# Refining a minibinder against a DUF7674 protein

The starting design is a 73-residue minibinder that lays its second and third helices against a largely helical surface of its target, a DUF7674 domain-containing protein from Bacteroidota.

Target: MKTELEQCLRLRFTEIYPYGLMAHESDDECTVYRLLRHFGSYCSSHLEAQQTAEIMTVVNELYHSKDLFCQNAIENEFLAVVAEHLRPADLMTHLNRIPAPLQIVYIKVLLEILKHQKTA

Starting design: MFIRRFIRNFIRRLRRKPKTDEEILEIIKDLLFELIEEVEKKGKLTKEEKEILAILIELYFVIVKKVKKEKKQ

Structure prediction before any mutation:
Amino acid sequence: MKTELEQCLRLRFTEIYPYGLMAHESDDECTVYRLLRHFGSYCSSHLEAQQTAEIMTVVNELYHSKDLFCQNAIENEFLAVVAEHLRPADLMTHLNRIPAPLQIVYIKVLLEILKHQKTA
Amino acid sequence: MFIRRFIRNFIRRLRRKPKTDEEILEIIKDLLFELIEEVEKKGKLTKEEKEILAILIELYFVIVKKVKKEKKQ
Repeated sequence: MKTELEQCLRLRFTEIYPYGLMAHESDDECTVYRLLRHFGSYCSSHLEAQQTAEIMTVVNELYHSKDLFCQNAIENEFLAVVAEHLRPADLMTHLNRIPAPLQIVYIKVLLEILKHQKTA
Repeated sequence: MFIRRFIRNFIRRLRRKPKTDEEILEIIKDLLFELIEEVEKKGKLTKEEKEILAILIELYFVIVKKVKKEKKQ
């Protein structure tokens, strides 16, 4: 399951895949988390790119597989990075790029970040 | 119908008495969680719900920024 997620992202997004980062990692779980954060950062920085729409489609497919590890990793790493980079005025733009089945999940991730924020 | 009731409740909570910025932030957080709970029950976000979320989240960040400025002085 972890290997399937890695292979899918590598084969579909060759130009974006972080070959250097993946080649030096020895911890399979940490490697998948860093991979998802990398793609989340890419999408946040290239929100209007066609590759971002394609990444979101693939992530949505992986999220709705029956693999709980993939689901949790996407929430905690990919969607969390996208939410962490949100400028408040850009929320509608983010939601328009996120597939409808993931939109509720994304909002919940964002609200958990807000819930734990302190004003100090 | 749900959205109109939600907005009406929000305005009523703000009108009752003067509130600190921190109290307003808590009200906004409560409303955001109430909204997402209702959306979860039906399984999708309407355009109107997305717009309300965007307004409330933006207002939240504006007030957070104001509170942070005041504490630094």

Residues numbered 86 or higher here are the target's; all others are the binder's. Helix 2 follows hydrophobic Ile104, Ile107 and Leu111, bordered by Lys108 and Lys115. Helix 3 reaches Pro88, Leu91, Met92 and Leu114.

However believable, these structures and binding effects are computed, not measured. Each variant is made from, and compared with, the incumbent, the best design so far.

## Lysine 29 to isoleucine, glutamate 58 to aspartate

Lys29 in helix 2 grazes Leu114 and Lys115; Glu58 in helix 3 rests on Pro88. What follows from making one hydrophobic and shortening the other?

Prediction: Binding is far stronger, and this variant becomes the incumbent. Ile29 settles against Leu114 and Lys115, while Asp58 hydrogen-bonds to Ala89's backbone. Better burial, less charge repulsion and the new bond may all contribute.

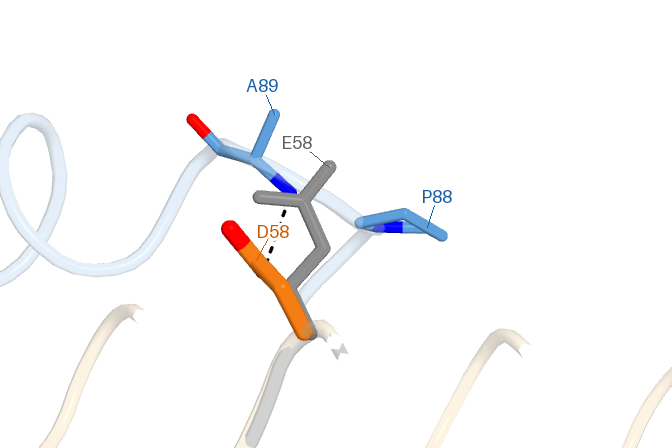
Glutamate 58 to aspartate beside Pro88 and Ala89, with the old side chain gray, the new orange and target residues blue. These views use one predicted model apiece and draw its polar contacts as dashes; the discussion ignores those that don't recur across predictions.

## Phenylalanine 33 to glutamate, alanine 54 to glutamine, isoleucine 57 to valine, valine 64 to isoleucine

Phe33 covers Leu111, Glu112 and Lys115. In helix 3, Ala54 meets Leu91, Ile57 skims several target leucines, and Val64 lacks steady contact. Is there room for more polarity?

Prediction: Binding is stronger, and all four replacements carry forward. Glu33 keeps Leu111 and forms a salt bridge with Lys115; Gln54 hydrogen-bonds to the backbone of Leu91 and Met92. Val57 meets Leu91, and Ile64 brushes Gln117 and Lys118. The polar pairings plausibly help, though neither is isolated.

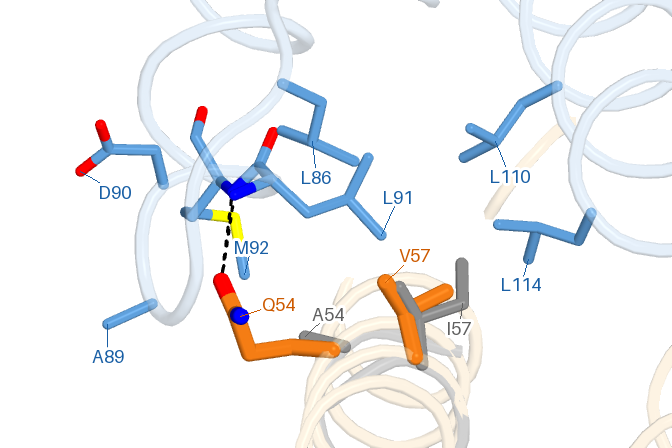
Alanine 54 to glutamine and isoleucine 57 to valine, near Leu91 and Met92.

## Glutamate 40 to threonine, lysine 50 to phenylalanine

Glu40 in helix 2 pairs with Lys108; Lys50 in helix 3 lies across Met92 and Leu95. Are their charges dispensable?

Prediction: Binding weakens. Both replacements keep those neighbors, but the salt bridge disappears, as does Gln54's bond to Leu91. The ring may disturb that neighboring site.

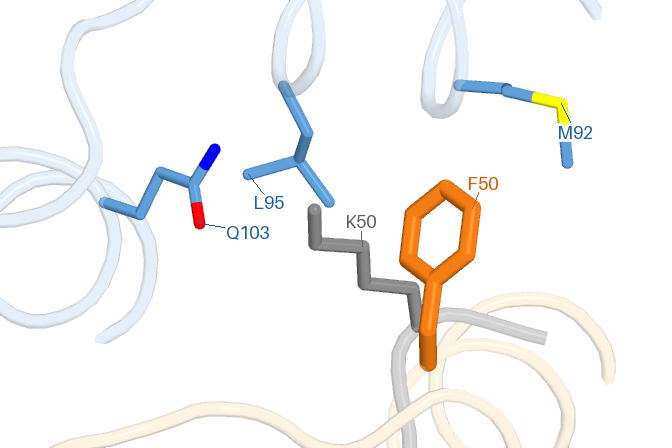
Lysine 50 to phenylalanine, beside Met92 and Leu95.

## Isoleucine 29 to leucine, glutamate 40 to arginine, leucine 53 to isoleucine, tyrosine 60 to arginine

Ile29 touches Leu111, Leu114 and Lys115; Glu40, Lys108; Leu53, Ile107. Tyr60 in helix 3 covers Leu114 and bonds to its backbone and Lys118's. How do two arginines fare here?

Prediction: Binding is far weaker. Leu29 loses Leu111, Ile53 adds Leu91, and Arg60 holds only Leu114. Arg40 forfeits the salt bridge; both arginines probably suit this lysine-rich surface poorly.

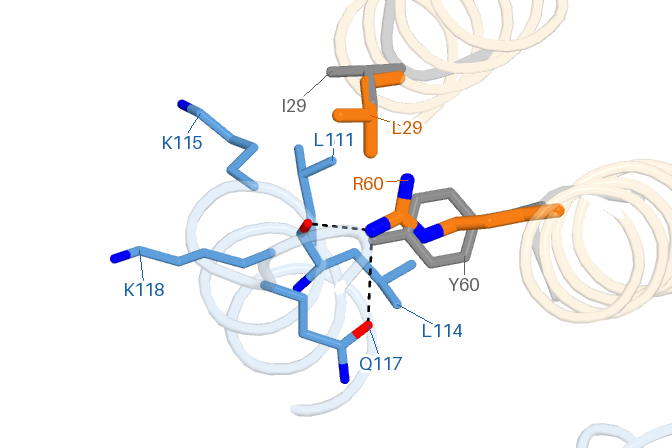
Isoleucine 29 to leucine and tyrosine 60 to arginine, around Leu114.

## Lysine 17 to glutamate, glutamate 40 to threonine, lysine 47 to glutamate, tyrosine 60 to phenylalanine

Neither lysine steadily touches the target. What happens without Glu40's bridge to Lys108 and Tyr60's backbone bonds?

Prediction: Binding is about the same, so the incumbent stays. Phe60 contacts Leu114 and Lys118, Thr40 still meets Lys108, and Glu47 grazes Met92. Tyrosine's ring seems more important than its hydroxyl.

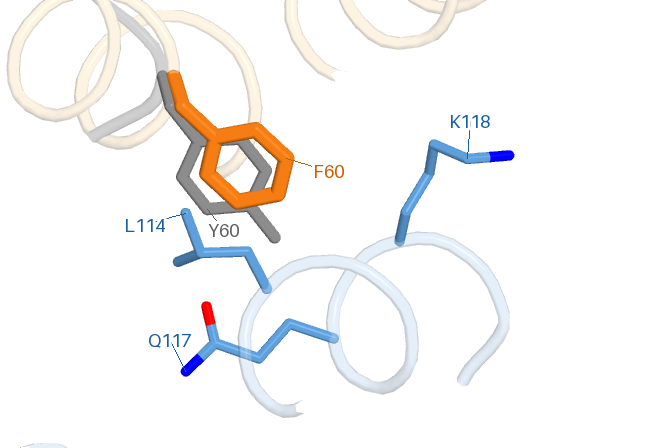
Tyrosine 60 to phenylalanine, beside Leu114 and Lys118.

## Leucine 25 to glutamate, glycine 43 to isoleucine, aspartate 58 to tyrosine, lysine 68 to serine

Leu25 meets Lys118, Asp58 bonds to Ala89, loop residue Gly43 skims Ile104, and Lys68 brushes Gln117. Can these edges be remodeled?

Prediction: Much weaker binding results. Glu25 bridges to Lys118, but Tyr58 trades the backbone bond for Pro88 contact, and Glu33 and Ile36 lose Leu111. Replacing flexible glycine may also strain the loop.

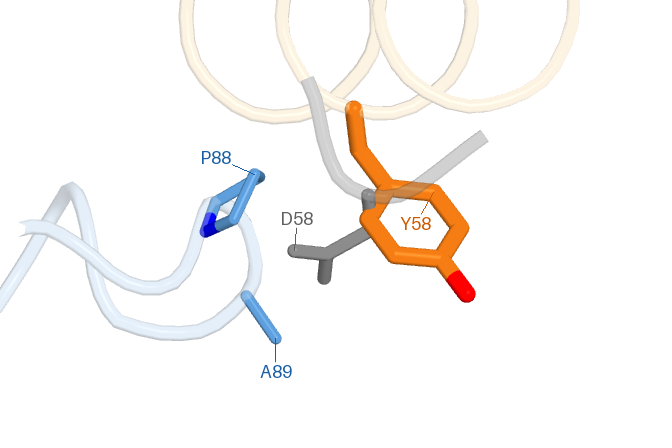
Aspartate 58 to tyrosine, near Pro88 and Ala89.

## Isoleucine 28 to threonine, glutamate 40 to threonine, glutamine 54 to arginine, lysine 72 to alanine

Ile28 and Lys72 lack steady contacts. How much depends on Glu40's bridge to Lys108 and Gln54's bonds to Leu91 and Met92?

Prediction: Binding hardly changes. Thr40 rests on Lys108 and Arg54 on Met92 without those bonds, suggesting they are dispensable here.

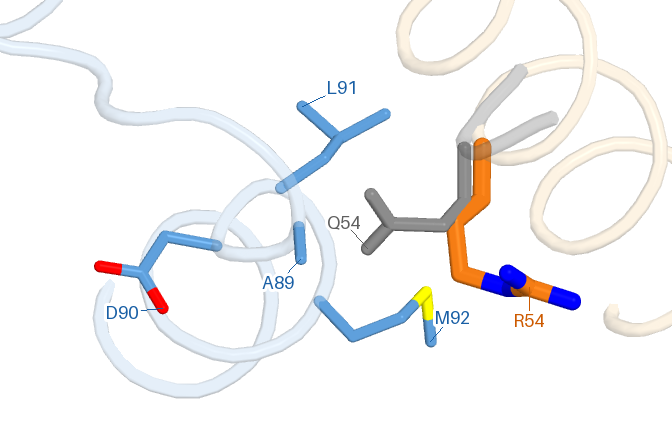
Glutamine 54 to arginine, beside Leu91 and Met92.

## Valine 39 to tyrosine, valine 57 to phenylalanine

Val39 touches Ile104, and Val57 touches Leu91. Would aromatic rings fill these hydrophobic sites better?

Prediction: Binding is weaker. Tyr39 adds Ile107, and Phe57 adds Ile107, Leu110 and Leu114, yet Ile29, Glu33 and Leu45 lose contacts. The bulk may displace neighboring packing.

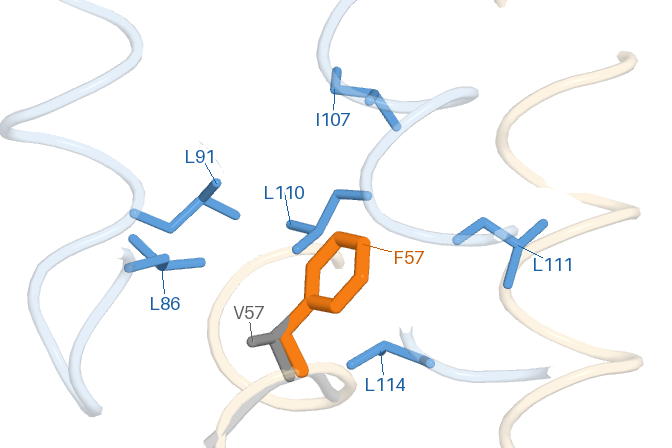
Valine 57 to phenylalanine, among Leu91, Ile107, Leu110 and Leu114.

## Glutamate 26 to aspartate, lysine 68 to arginine

Glu26 lightly touches Lys118, as Lys68 does Gln117. Do replacements that preserve charge matter?

Prediction: Binding stays roughly level. Asp26 bridges to Lys118 and Arg68 bonds to Gln117's backbone, but water probably competes for such peripheral partners.

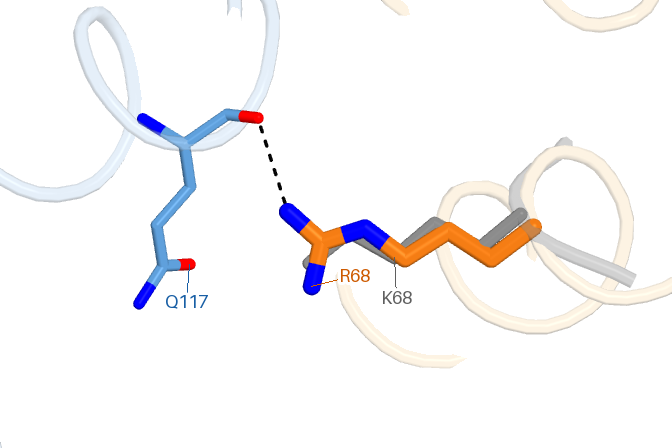
Lysine 68 to arginine, beside Gln117.

## Glutamate 33 to leucine, isoleucine 36 to alanine, lysine 50 to serine, glutamine 54 to arginine

Glu33 pairs with Lys115, Ile36 covers Ile107 and Leu111, and Lys50 and Gln54 engage Met92. What if both helices change together?

Prediction: Binding weakens greatly. Leu33 keeps Leu111 without the bridge, Arg54 loses the backbone bonds, and Ala36 and Ser50 scarcely reach their partners. Lost packing and charge pairing are likely costs.

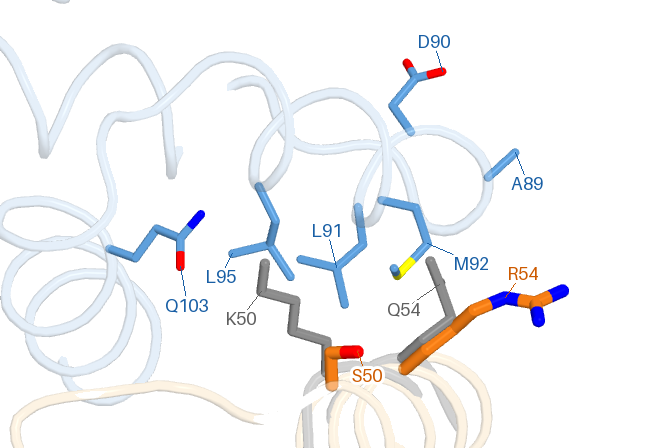
Glutamine 54 to arginine and lysine 50 to serine, near Met92 and Leu95.

## Leucine 32 to phenylalanine, glutamate 40 to phenylalanine, tyrosine 60 to phenylalanine, phenylalanine 61 to proline

Leu32 meets Leu111; Glu40, Lys108; Tyr60, Leu114 and Lys118; Phe61, Leu86 and Pro88. Does redistributing the rings help?

Prediction: Binding is much weaker. The new rings retain packing, but the polar bonds at 40 and 60 vanish and Pro61 loses Leu86. Proline, lacking a backbone amide hydrogen, may distort helix 3.

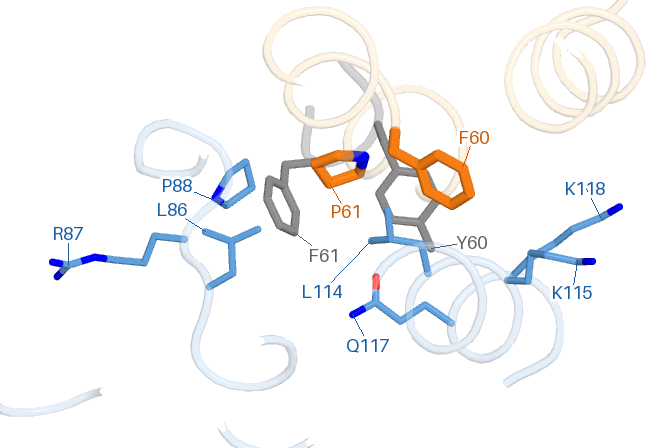
Tyrosine 60 to phenylalanine and phenylalanine 61 to proline, near Leu114 and Pro88.

## Arginine 16 to glycine, glutamate 22 to glutamine

Neither Arg16 in helix 1 nor Glu22 in helix 2 steadily contacts the target. Can they act from a distance?

Prediction: Binding is essentially unchanged. Gln22 merely brushes Lys118 and Gly16 stays clear, consistent with positions outside the main interface.

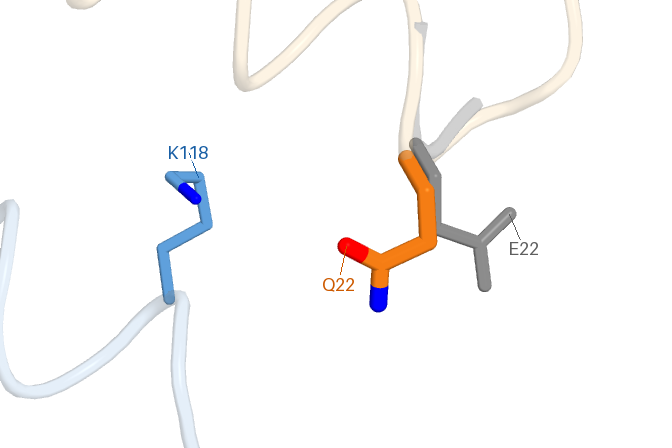
Glutamate 22 to glutamine, near Lys118.

## Glutamate 33 to leucine, tyrosine 60 to lysine

Glu33 bridges to Lys115, while Tyr60 holds Leu114 and Lys118. Can leucine and lysine stand in?

Prediction: Far weaker binding follows. Contacts with Leu111 and Leu114 survive, but the bridge and backbone bonds go. Since phenylalanine is tolerated at 60, the likelier costs are trading the ring for positive charge, losing the bridge, or both.

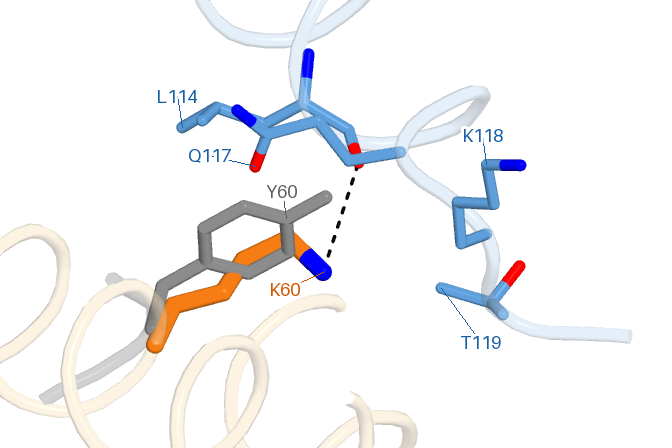
Tyrosine 60 to lysine, beside Leu114 and Lys118.

## Glycine 43 to leucine, lysine 44 to arginine, glutamate 51 to glutamine, isoleucine 64 to valine

Loop residues Gly43 and Lys44 graze Ile104; Glu51, Met92; Ile64, Gln117 and Lys118. Are such light contacts freely changed?

Prediction: Binding comes out weaker. Leu43 leans on Ile104, but Gln51 and Val64 disengage, Leu45 loses Leu95, and Asp58 loses Ala89. A reshaped loop may shift the fit.

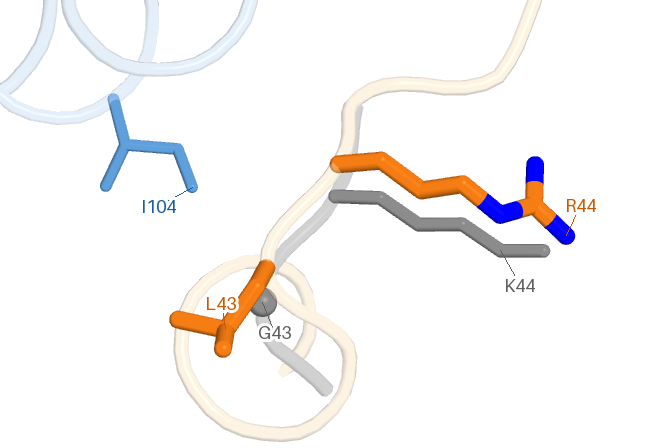
Glycine 43 to leucine and lysine 44 to arginine, beside Ile104.

## Leucine 25 to histidine, glutamate 40 to aspartate

At opposite ends of helix 2, Leu25 touches Lys118 and Glu40 pairs with Lys108. What do a polar ring and a shorter acid offer?

Prediction: Binding remains comparable. His25 keeps Lys118, and Asp40 keeps the bridge while adding Ile104, so both apparently fill the old roles.

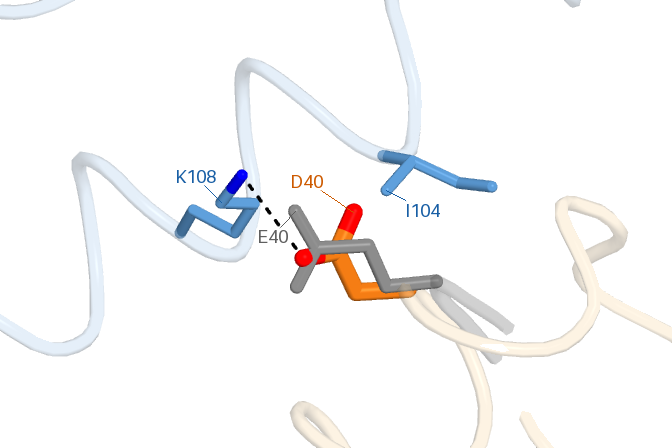
Glutamate 40 to aspartate, near Ile104 and Lys108.

## Leucine 45 to serine, glutamine 54 to tryptophan

Leu45 reaches from the loop to Leu95 and Ile107; Gln54 bonds to Leu91 and Met92. Can bulk move between these sites?

Prediction: Binding weakens sharply. Ser45 has no steady contact, while Trp54 touches Leu91 and bonds to Pro88's backbone instead. Asp58 loses Ala89. A missing hydrophobic anchor, crowding by tryptophan, or both could be responsible.

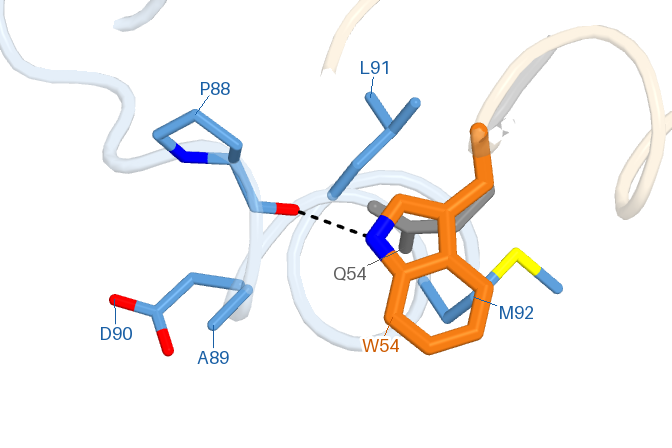
Glutamine 54 to tryptophan, near Pro88 and Leu91.

## Glutamate 26 to tyrosine, glutamate 40 to lysine, glutamine 54 to valine, phenylalanine 61 to valine

Glu26 skims Lys118, Glu40 pairs with Lys108, Gln54 bonds to Leu91 and Met92, and Phe61 covers Leu86 and Pro88. How does this mixture fare?

Prediction: Weaker binding results. Tyr26 bonds to Lys118, but Lys40 leaves Lys108, Val54 lacks the backbone bonds, and Val61 loses Leu86. Repulsion and reduced coverage may outweigh the gain.

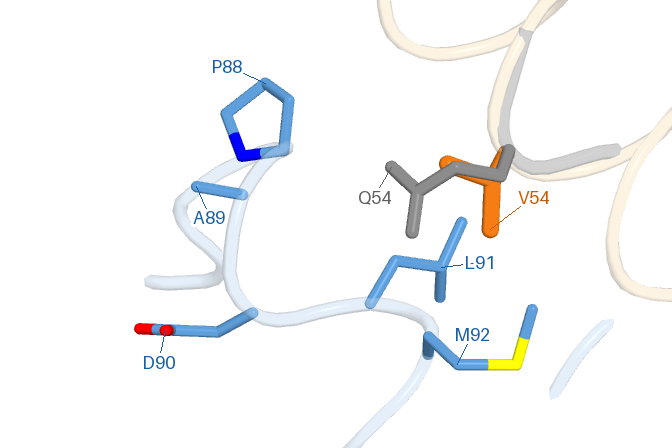
Glutamine 54 to valine, beside Leu91 and Met92.

## Glycine 43 to proline, lysine 50 to arginine, glutamate 51 to lysine, tyrosine 60 to arginine

Gly43 grazes Ile104, Lys50 and Glu51 adjoin Met92, and Tyr60 holds Leu114 and Lys118. What comes of a stiffer loop and more positive charge?

Prediction: Binding is far weaker. The binder cannot be placed reliably, so contacts offer no explanation, though the outcome matches the other variants with positive charge at 60.

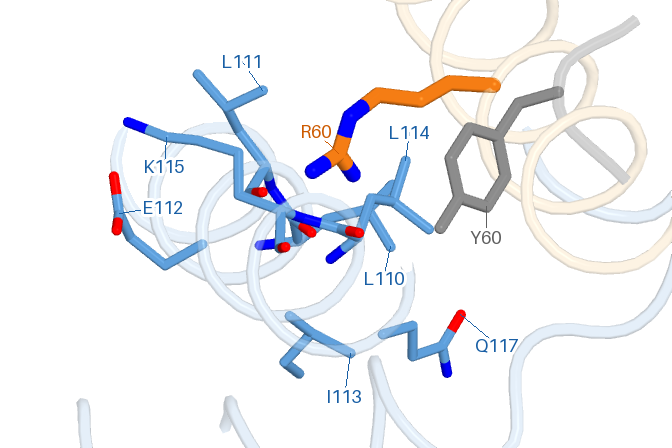
Tyrosine 60 to arginine near Leu114, with the variant overlaid on the incumbent's pose.

## What the target wants

The best design is the second variant, with far stronger predicted binding than the start. It carries Ile29, Glu33, Gln54, Val57, Asp58 and Ile64.

Final design: MFIRRFIRNFIRRLRRKPKTDEEILEIIIDLLEELIEEVEKKGKLTKEEKEILQILVDLYFVIIKKVKKEKKQ

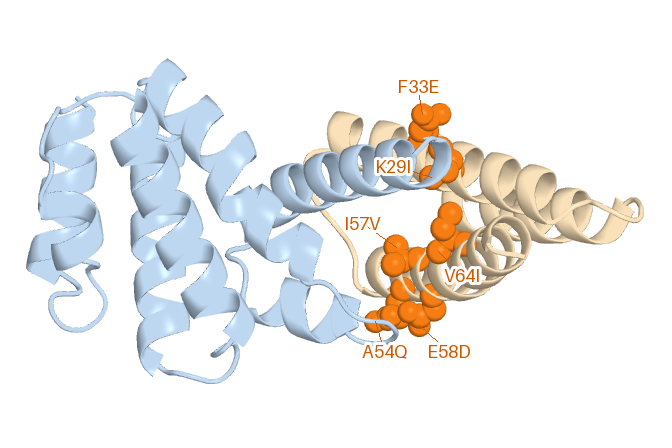
The final complex, with the target pale blue, the binder pale orange and side chains differing from the start as orange spheres.

The predictions favor moderately sized hydrophobic side chains at binder positions 29, 32, 36, 39, 45, 53 and 57, covering the target's leucines and isoleucines. Around them, they favor glutamate at 33 facing Lys115, lysine at 50 across Met92 and Leu95, aspartate at 58 by Ala89's backbone, and aromatic rings at 60 and 61. Position 54 accepts glutamine or arginine, and 40 an acid or threonine.

Because the replacements come in groups, individual blame remains uncertain. Still, the predictions discourage positive charge at 40 or 60, shrinking 36 or 45, bulky rings at 39 and 57 together, replacing Gly43, and proline in helix 3.